# Minibinder variants against a Chryseobacterium CdiI domain protein

The target is a CdiI immunity protein domain-containing protein from Chryseobacterium.

Target sequence: MSFEKDFPRLVQFFGAYFPDADFEDLTDEEIVSEYVSKHKKYDNYQKIIQLIKDIEKLINNIDYYWEEVGDEANRYFENSQDALKWLNMIKKELEK

Starting binder sequence: RRYRRRFGEDQGRYSRQMDAIESYFIRQGLLKKDDKAGLRLYRLIYRAYFEGASKEEINDLIKEAKNLKGLNPELRKIFLDVLEKLKAQ

Structure prediction before any mutation:
């Protein structure tokens, strides 16, 4: 079982928005806020809704996937609880 | 910033692809590594290609690609060609 096979939209989201050193000098919260603003501007609410659902599924399985989440987002997590806190922040920002 | 990037670590597949294409443009002299505006436009176009984009978003990117000053003319043509193909989908 691979993280990409189980969560293809999240791999796409994490890889496209978070990993670039020096790209935007934004916080992770600001990155998610920009994602939300873009998709609201272009009437793509279904993408936001689907991403929230995918994150809920990932959270239920975070003990299994937390290292892969860090690899795809280019983020350091000390453990699954650290990744869980990060994912909950993303979900909260997506729900605004 | 609670959750910092891991610099120098192996990244996810999509990050590696974006960096490889960027590096290709730099090696070809189409993009300078200190051109923040050109790099930003490249990455916005890459996200539109990778994630999909509405025609309105693509039209906004076409406008940016046409108007960005200092962009290498060959790279501008590449960006516009990609965006027009995305728009036609």
């Amino acid at each position: 079982m691979s993280f990409e096979k189980d969560f293809p939209r999240l791999v796409q989201f994490f890889g496209a928005y978070f990993p670039d050193a020096d790209f935007e000098d934004l916080t992770d919260e600001e990155i998610v806020s920009e994602y939300v603003s873009k998709h609201k501007k272009y009437d793509n609410y279904q993408k936001i809704i689907q991403l929230i659902k995918d994150i809920e599924k990932l959270i239920n399985n975070i003990d299994y996937y937390w290292e892969e989440v860090g690899d795809e987002a280019n983020r350091y997590f000390e453990n699954s609880q650290d990744a869980l806190k990060w994912l909950n922040m993303i979900k909260k920002e997506l729900e605004k | 910033r609670r959750y910092r990037r891991r610099f120098g670590e192996d990244q996810g597949r999509y990050s590696r692809q974006m960096d490889a294409i960027e590096s290709y443009f730099i090696r070809q002299g189409l993009l300078k590594k200190d051109d923040k505006a050109g790099l930003r436009l490249y990455r916005l176009i890459y996200r539109a290609y990778f994630e999909g984009a509405s025609k309105e978003e693509i039209n906004d990117l076409i406008k940016e690609a046409k108007n960005l000053k200092g962009l290498n003319p060959e790279l501008r043509k590449i960006f516009l060609d990609v965006l027009e193909k995305l728009k036609a989908q």

Nothing here is measured: all structures and effects on binding are a model's predictions.

## The N-terminal loop and helices 2 and 3

Candidate 1 combines p.Tyr3Phe, p.Arg6Leu and p.Glu51Ser, and is far inferior to the start by the score. In the starting binder's loop, Tyr3 rests against target Arg75, Phe77, Asp82 and Trp86, while Arg6 grazes target Asn74. On helix 2, Glu51 hydrogen-bonds to target Tyr17, Tyr35 and His39 and pairs with Lys38. Serine may be too short for that network, but the variant cannot be placed reliably and no swap is isolated.

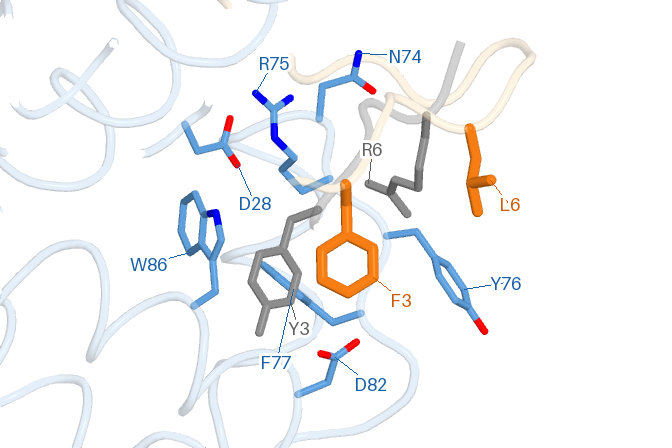
Swaps p.Tyr3Phe and p.Arg6Leu near target Asn74, Phe77 and Trp86, with old side chains gray, new ones orange and target residues blue. The close-ups each come from a single predicted structure, whose polar contacts are dashed; a bond that most other predictions lack is treated as absent in the text.

Candidate 2, p.Glu57Ile on helix 3, is predicted to destabilize the complex severely. Binder Glu57 lies against target Lys38 and Tyr42, forming a salt bridge with the lysine. Isoleucine cannot pair with that charge, a plausible cause, although no trustworthy pose emerges. The start remains the running best.

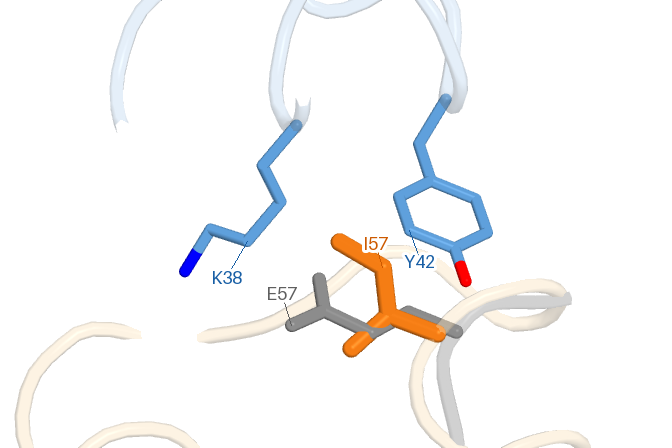
Swap p.Glu57Ile, overlaid on the earlier pose, beside target Lys38 and Tyr42.

Candidate 3, p.Phe50Val on helix 2, is predicted to stabilize the complex greatly. Both residues hydrogen-bond through their backbone to target Gln12, but valine also nestles against it. The smaller side chain seems to fit this target helix better, even though binder Glu51 loses its bond to target Tyr35. This becomes the running best.

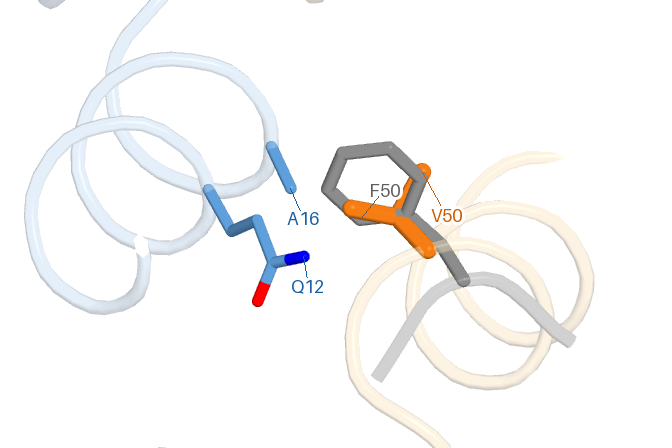
Swap p.Phe50Val with target Gln12 and Ala16.

## Around target Ala16 and Tyr17

Candidate 4 carries p.Arg4Asn, p.Arg43His and p.Arg47Tyr, a set predicted to be harmful. Binder position 4 loses its faint loop contacts. On helix 2, His43 trades a salt bridge with target Asp20 for packing against Ala16 and Pro19. Binder Tyr47 reaches target Gln12, Phe13 and Tyr35 but gives up the hydrogen bond to the Ala16 backbone. The binder shifts, breaking links to target Glu4, Val11 and Asp71, which may outweigh the added packing.

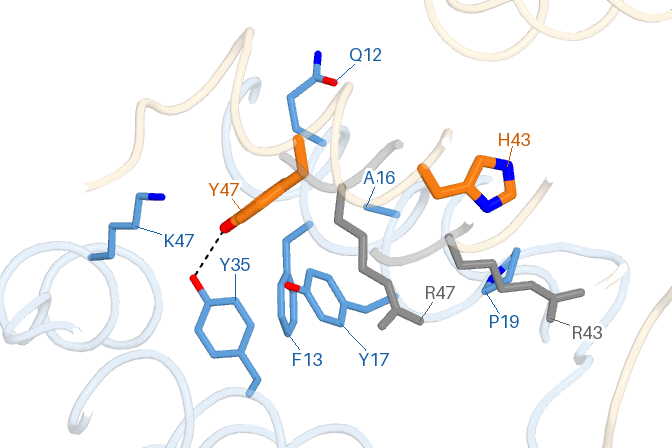
Swaps p.Arg47Tyr and p.Arg43His among target Ala16, Tyr17, Pro19 and Tyr35.

Candidate 5 pairs p.Met18His with p.Glu51Asp and is superior by the score. On helix 1, Met18 only brushes the target, whereas His18 hydrogen-bonds to target Asp20. The shorter acid at binder position 51 exchanges bonds to target Tyr17, His39 and Lys38 for a Lys47 salt bridge and a hydrogen bond to the Phe13 backbone. Either swap could supply the gain, and both enter the running best.

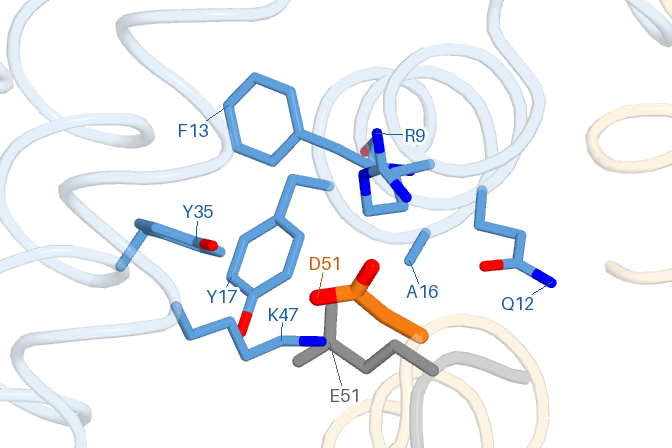
Swap p.Glu51Asp near target Phe13, Tyr17 and Lys47.

Candidate 6, p.Arg47Gln, is predicted to be harmless but no improvement. Binder Arg47 forms salt bridges with target Asp20, Glu24 and Glu34. Glutamine gives these up, stays against target Ala16 and Tyr17, and hydrogen-bonds to Lys38. Positive charge therefore appears dispensable here. The running best is unchanged.

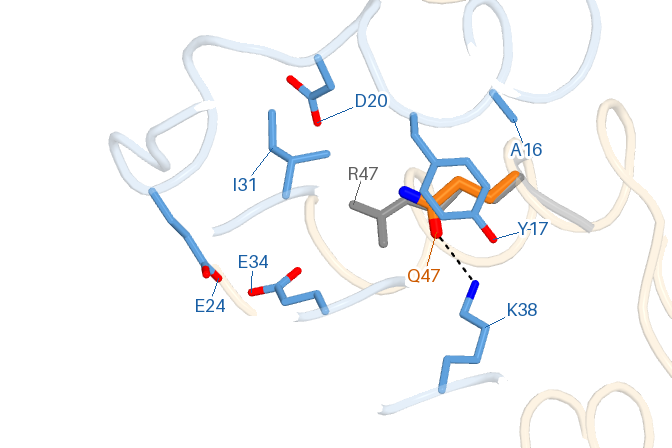
Swap p.Arg47Gln amid target Ala16, Tyr17, Glu34 and Lys38.

Candidate 7 brings together p.Leu39His, p.Arg47Gln and p.Asp51Glu, all on helix 2, and is predicted to stabilize the complex. Binder Leu39 has no lasting contact, but His39 meets target Phe23, as binder Glu22, Ile26 and Lys33 now do. Binder Gln47 hydrogen-bonds to target Lys38 and the Ala16 backbone. The restored Glu51 regains its bonds to target Tyr17, His39 and Lys38 while keeping the Lys47 salt bridge. Since glutamine alone is neutral, the gain probably needs one or both of the other swaps. All three join the running best.

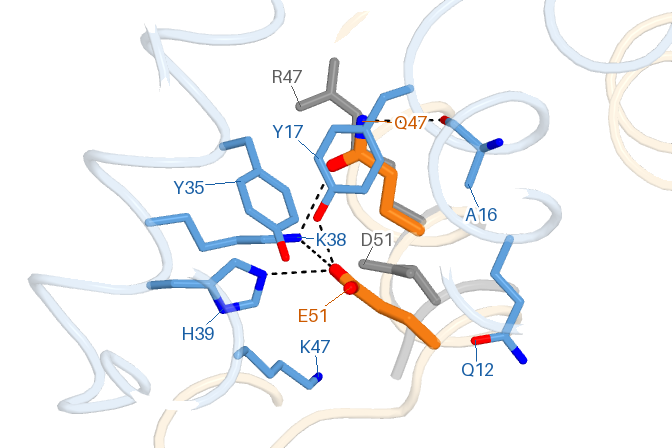
Swaps p.Asp51Glu and p.Arg47Gln with target Tyr17, Lys38, His39 and Lys47.

## The binder's N-terminus and the surroundings of target Phe23

Candidate 8, with p.Arg1Gln and p.Glu22Gln, is level with the running best by the score and is not kept. Binder Arg1 pairs with target Asp28 but sits near the like-charged Arg75; Gln1 instead contacts target Thr27 and the Leu26 backbone. On helix 1, Gln22 still touches target Phe23 and removes a negative charge near Asp20. Easing these apparent repulsions brings no net benefit.

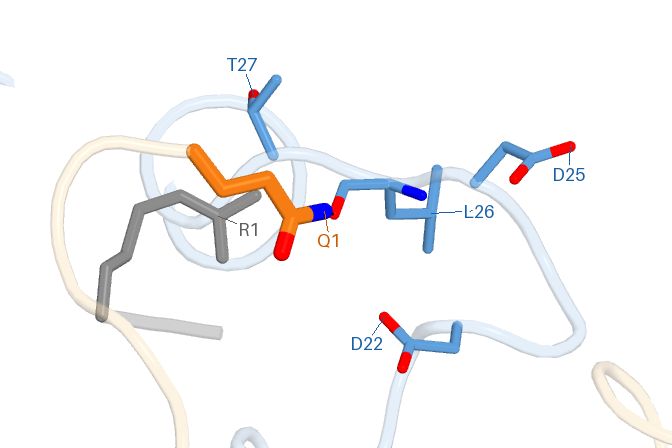
Swap p.Arg1Gln near target Leu26 and Thr27, with the old binder overlaid on the new pose.

Candidate 9 makes p.Tyr14Phe and p.His39Leu, and is inferior by the score. On helix 1, Phe14 keeps tyrosine's contacts with target Val11, Gln12 and Gly15. Binder Leu39 still reaches target Phe23, but binder Glu22, Ile26 and Lys33 leave that ring, and binder Asp19 approaches the like-charged target Asp20. Looser packing around the ring may be the cost, though the missing hydroxyl could also matter.

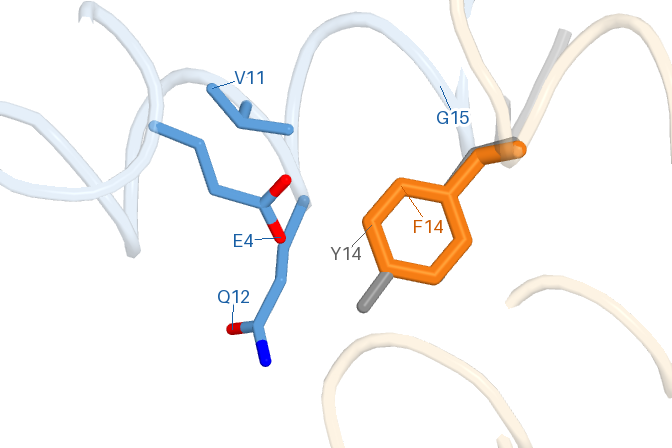
Swap p.Tyr14Phe beside target Glu4, Val11, Gln12 and Gly15.

Candidate 10 is p.Glu22Gln alone, predicted to be harmless, without a gain. Either side chain leans on target Phe23, and the amide avoids the like charge of target Asp20. That repulsion seems to cost little, and the running best keeps glutamate.

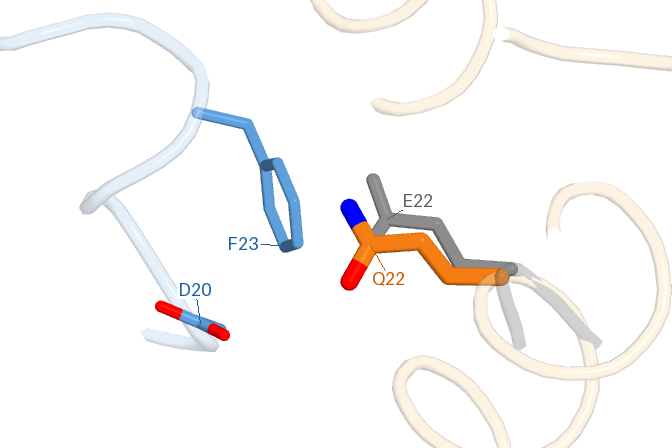
Swap p.Glu22Gln with target Asp20 and Phe23.

Candidate 11, p.Arg2Trp, roughly ties by the score. Binder Arg2 only skims the target, while tryptophan lies against target Phe77, Lys85, Trp86 and Met89 and hydrogen-bonds to Asp82. The contacts do not explain why this earns nothing, and the swap is set aside.

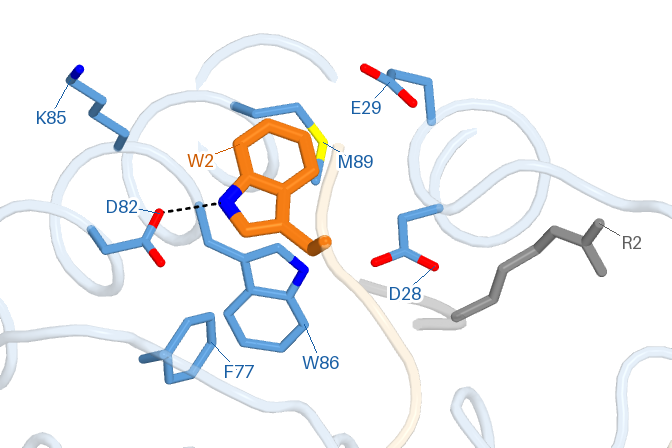
Swap p.Arg2Trp near target Phe77, Asp82 and Trp86, with the old binder overlaid on the new pose.

Candidate 12 combines p.Arg1Tyr, p.Arg43Glu and p.Gln47Val, and is predicted to be very harmful. Binder Tyr1 leaves target Asp28 for Lys85, Trp86 and Met89. Reversing the charge at binder position 43 removes salt bridges to target Glu24 and Glu34 and leaves no stable contact. Binder Val47 retains packing but lacks glutamine's hydrogen bonds. An acid facing an acidic patch is a likely contributor, though its share cannot be separated.

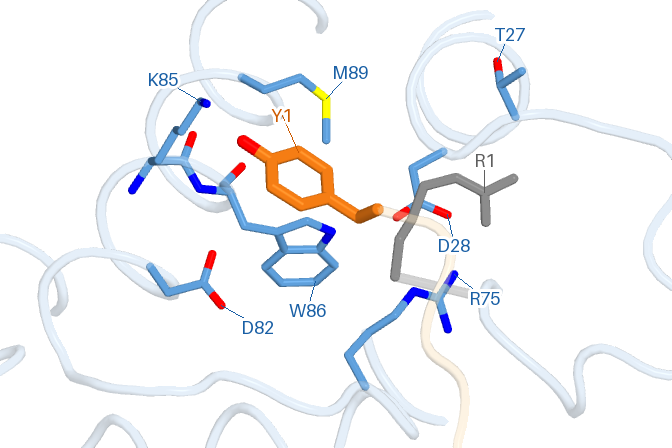
Swap p.Arg1Tyr with target Asp28, Lys85, Trp86 and Met89.

## Around target Tyr42 and Phe23

Candidate 13, p.Asp60Gly on helix 3, is predicted to destabilize the complex. Binder Asp60 forms a salt bridge with target Lys41 and both touches and hydrogen-bonds to Tyr42. Glycine keeps none of this, which probably explains the decline; its flexibility may also weaken the helix.

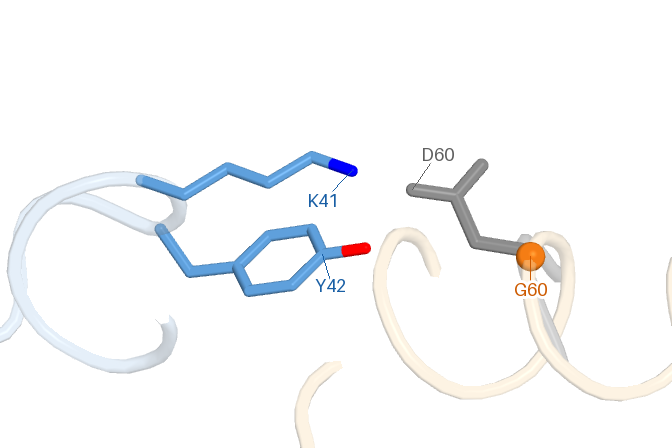
Swap p.Asp60Gly beside target Lys41 and Tyr42.

Candidate 14 carries p.Glu9Lys, p.Glu22His and p.His39Val, and proves inferior by the score. Binder loop position 9 has no persistent contact either way, and His22 stays on target Phe23. Binder Val39 turns to target Glu24, while binder Ile26 and Lys33 also lose the phenylalanine. As in candidate 9, replacing binder His39 accompanies a thinner cluster around the ring, a suggestive but unproven link.

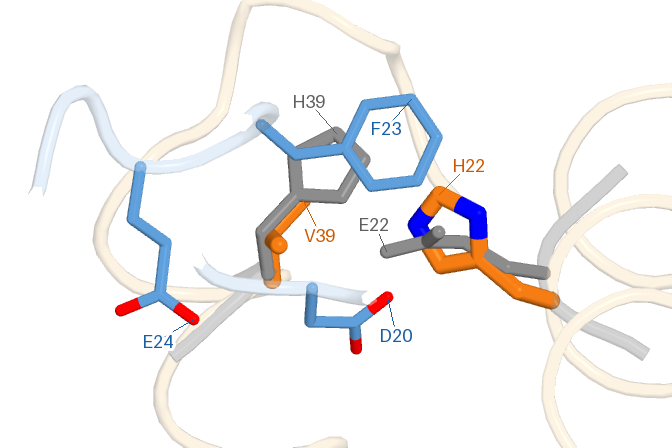
Swaps p.His39Val and p.Glu22His near target Asp20, Phe23 and Glu24.

## The N-terminal loop and helix 1

Candidate 15, p.Arg1Lys, is predicted to be neither helpful nor harmful and is not carried forward. The terminal salt bridge moves from target Asp28 to Asp82, suggesting that this end of the binder can change partners cheaply.

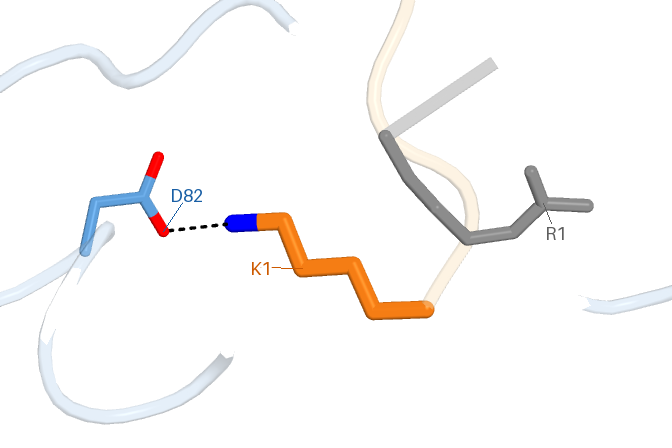
Swap p.Arg1Lys beside target Asp82, with the old binder overlaid on the new pose.

Candidate 16 makes p.Arg5Tyr, p.Tyr14His and p.Lys33Tyr, and is predicted to destabilize the complex sharply. In the running best, loop residues Arg5 and Lys33 graze target Asp22 and rest on target Phe23, respectively, while binder Tyr14 covers target Val11, Gln12 and Gly15. The smaller, more polar histidine might cover that surface poorly, but without a dependable pose this is conjecture.

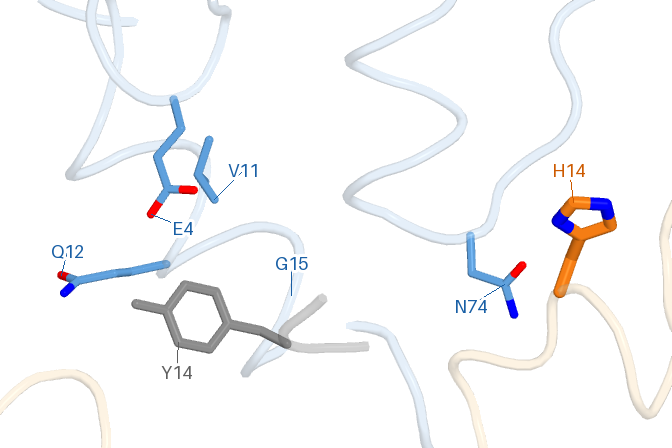
Swap p.Tyr14His, overlaid on the earlier pose, near target Val11, Gln12 and Gly15.

Candidate 17 joins p.Asp10Asn, p.Tyr14Gln and p.Glu56Ile, and is far inferior by the score. Beforehand, binder loop residue Asp10 lightly touches target Asp71, and Glu56 on helix 3 lies against target Tyr42. Losing the ring of binder Tyr14 may hurt, but the variant's placement is too uncertain to show new contacts, and any of the swaps could contribute.

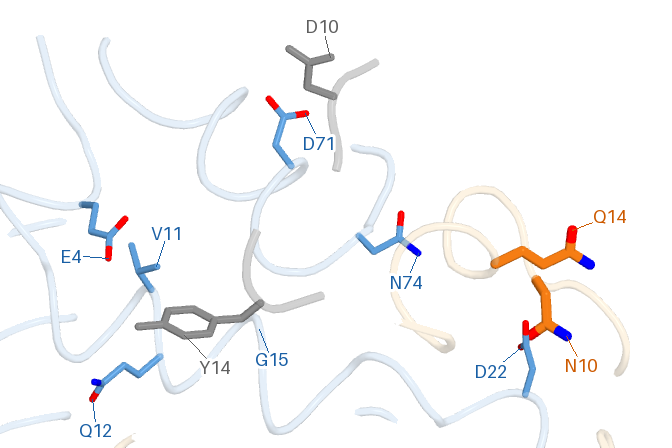
Swaps p.Tyr14Gln and p.Asp10Asn, overlaid on the earlier pose, near target Val11, Gln12 and Asp71.

## The whole interface

The overall best is candidate 7, far superior to the start by the score, with a confidently predicted interface. Its net swaps are p.Met18His, p.Leu39His, p.Arg47Gln and p.Phe50Val.

Final binder sequence: RRYRRRFGEDQGRYSRQHDAIESYFIRQGLLKKDDKAGHRLYRLIYQAYVEGASKEEINDLIKEAKNLKGLNPELRKIFLDVLEKLKAQ

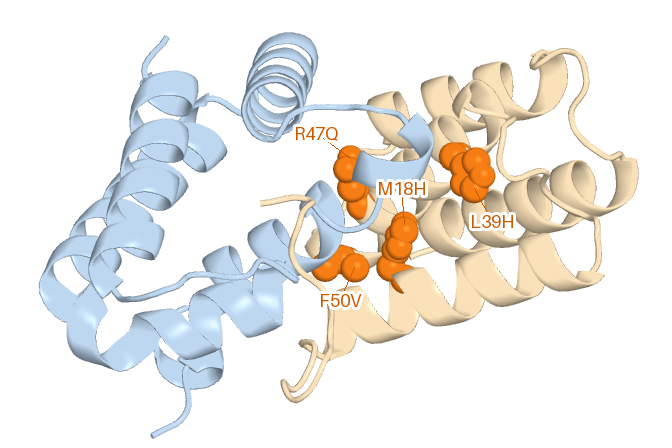
The final complex, with the target pale blue, the binder pale orange and side chains that differ from the start as orange spheres.

The predictions favor compact valine over phenylalanine at binder position 50, against target Gln12 and Ala16, and acids at binder positions 57 and 60, facing target Lys38, Lys41 and Tyr42. Single swaps support each of these.

With less certainty, because the evidence comes from combined swaps, they favor binder Glu51 for its polar network, Arg43 opposite target Glu24 and Glu34, and a side chain at binder position 47 that both packs and makes polar bonds. They also favor binder Tyr14 over target Val11 and Gly15, binder His18 beside target Pro19 and Asp20, and binder His39 within the cluster around target Phe23.

They disfavor stripping the helix 3 acids, presenting an acid to the target's acidic patch, and adding bulk that shifts the pose. Extra contacts at the binder's N-terminal tip bring no predicted gain.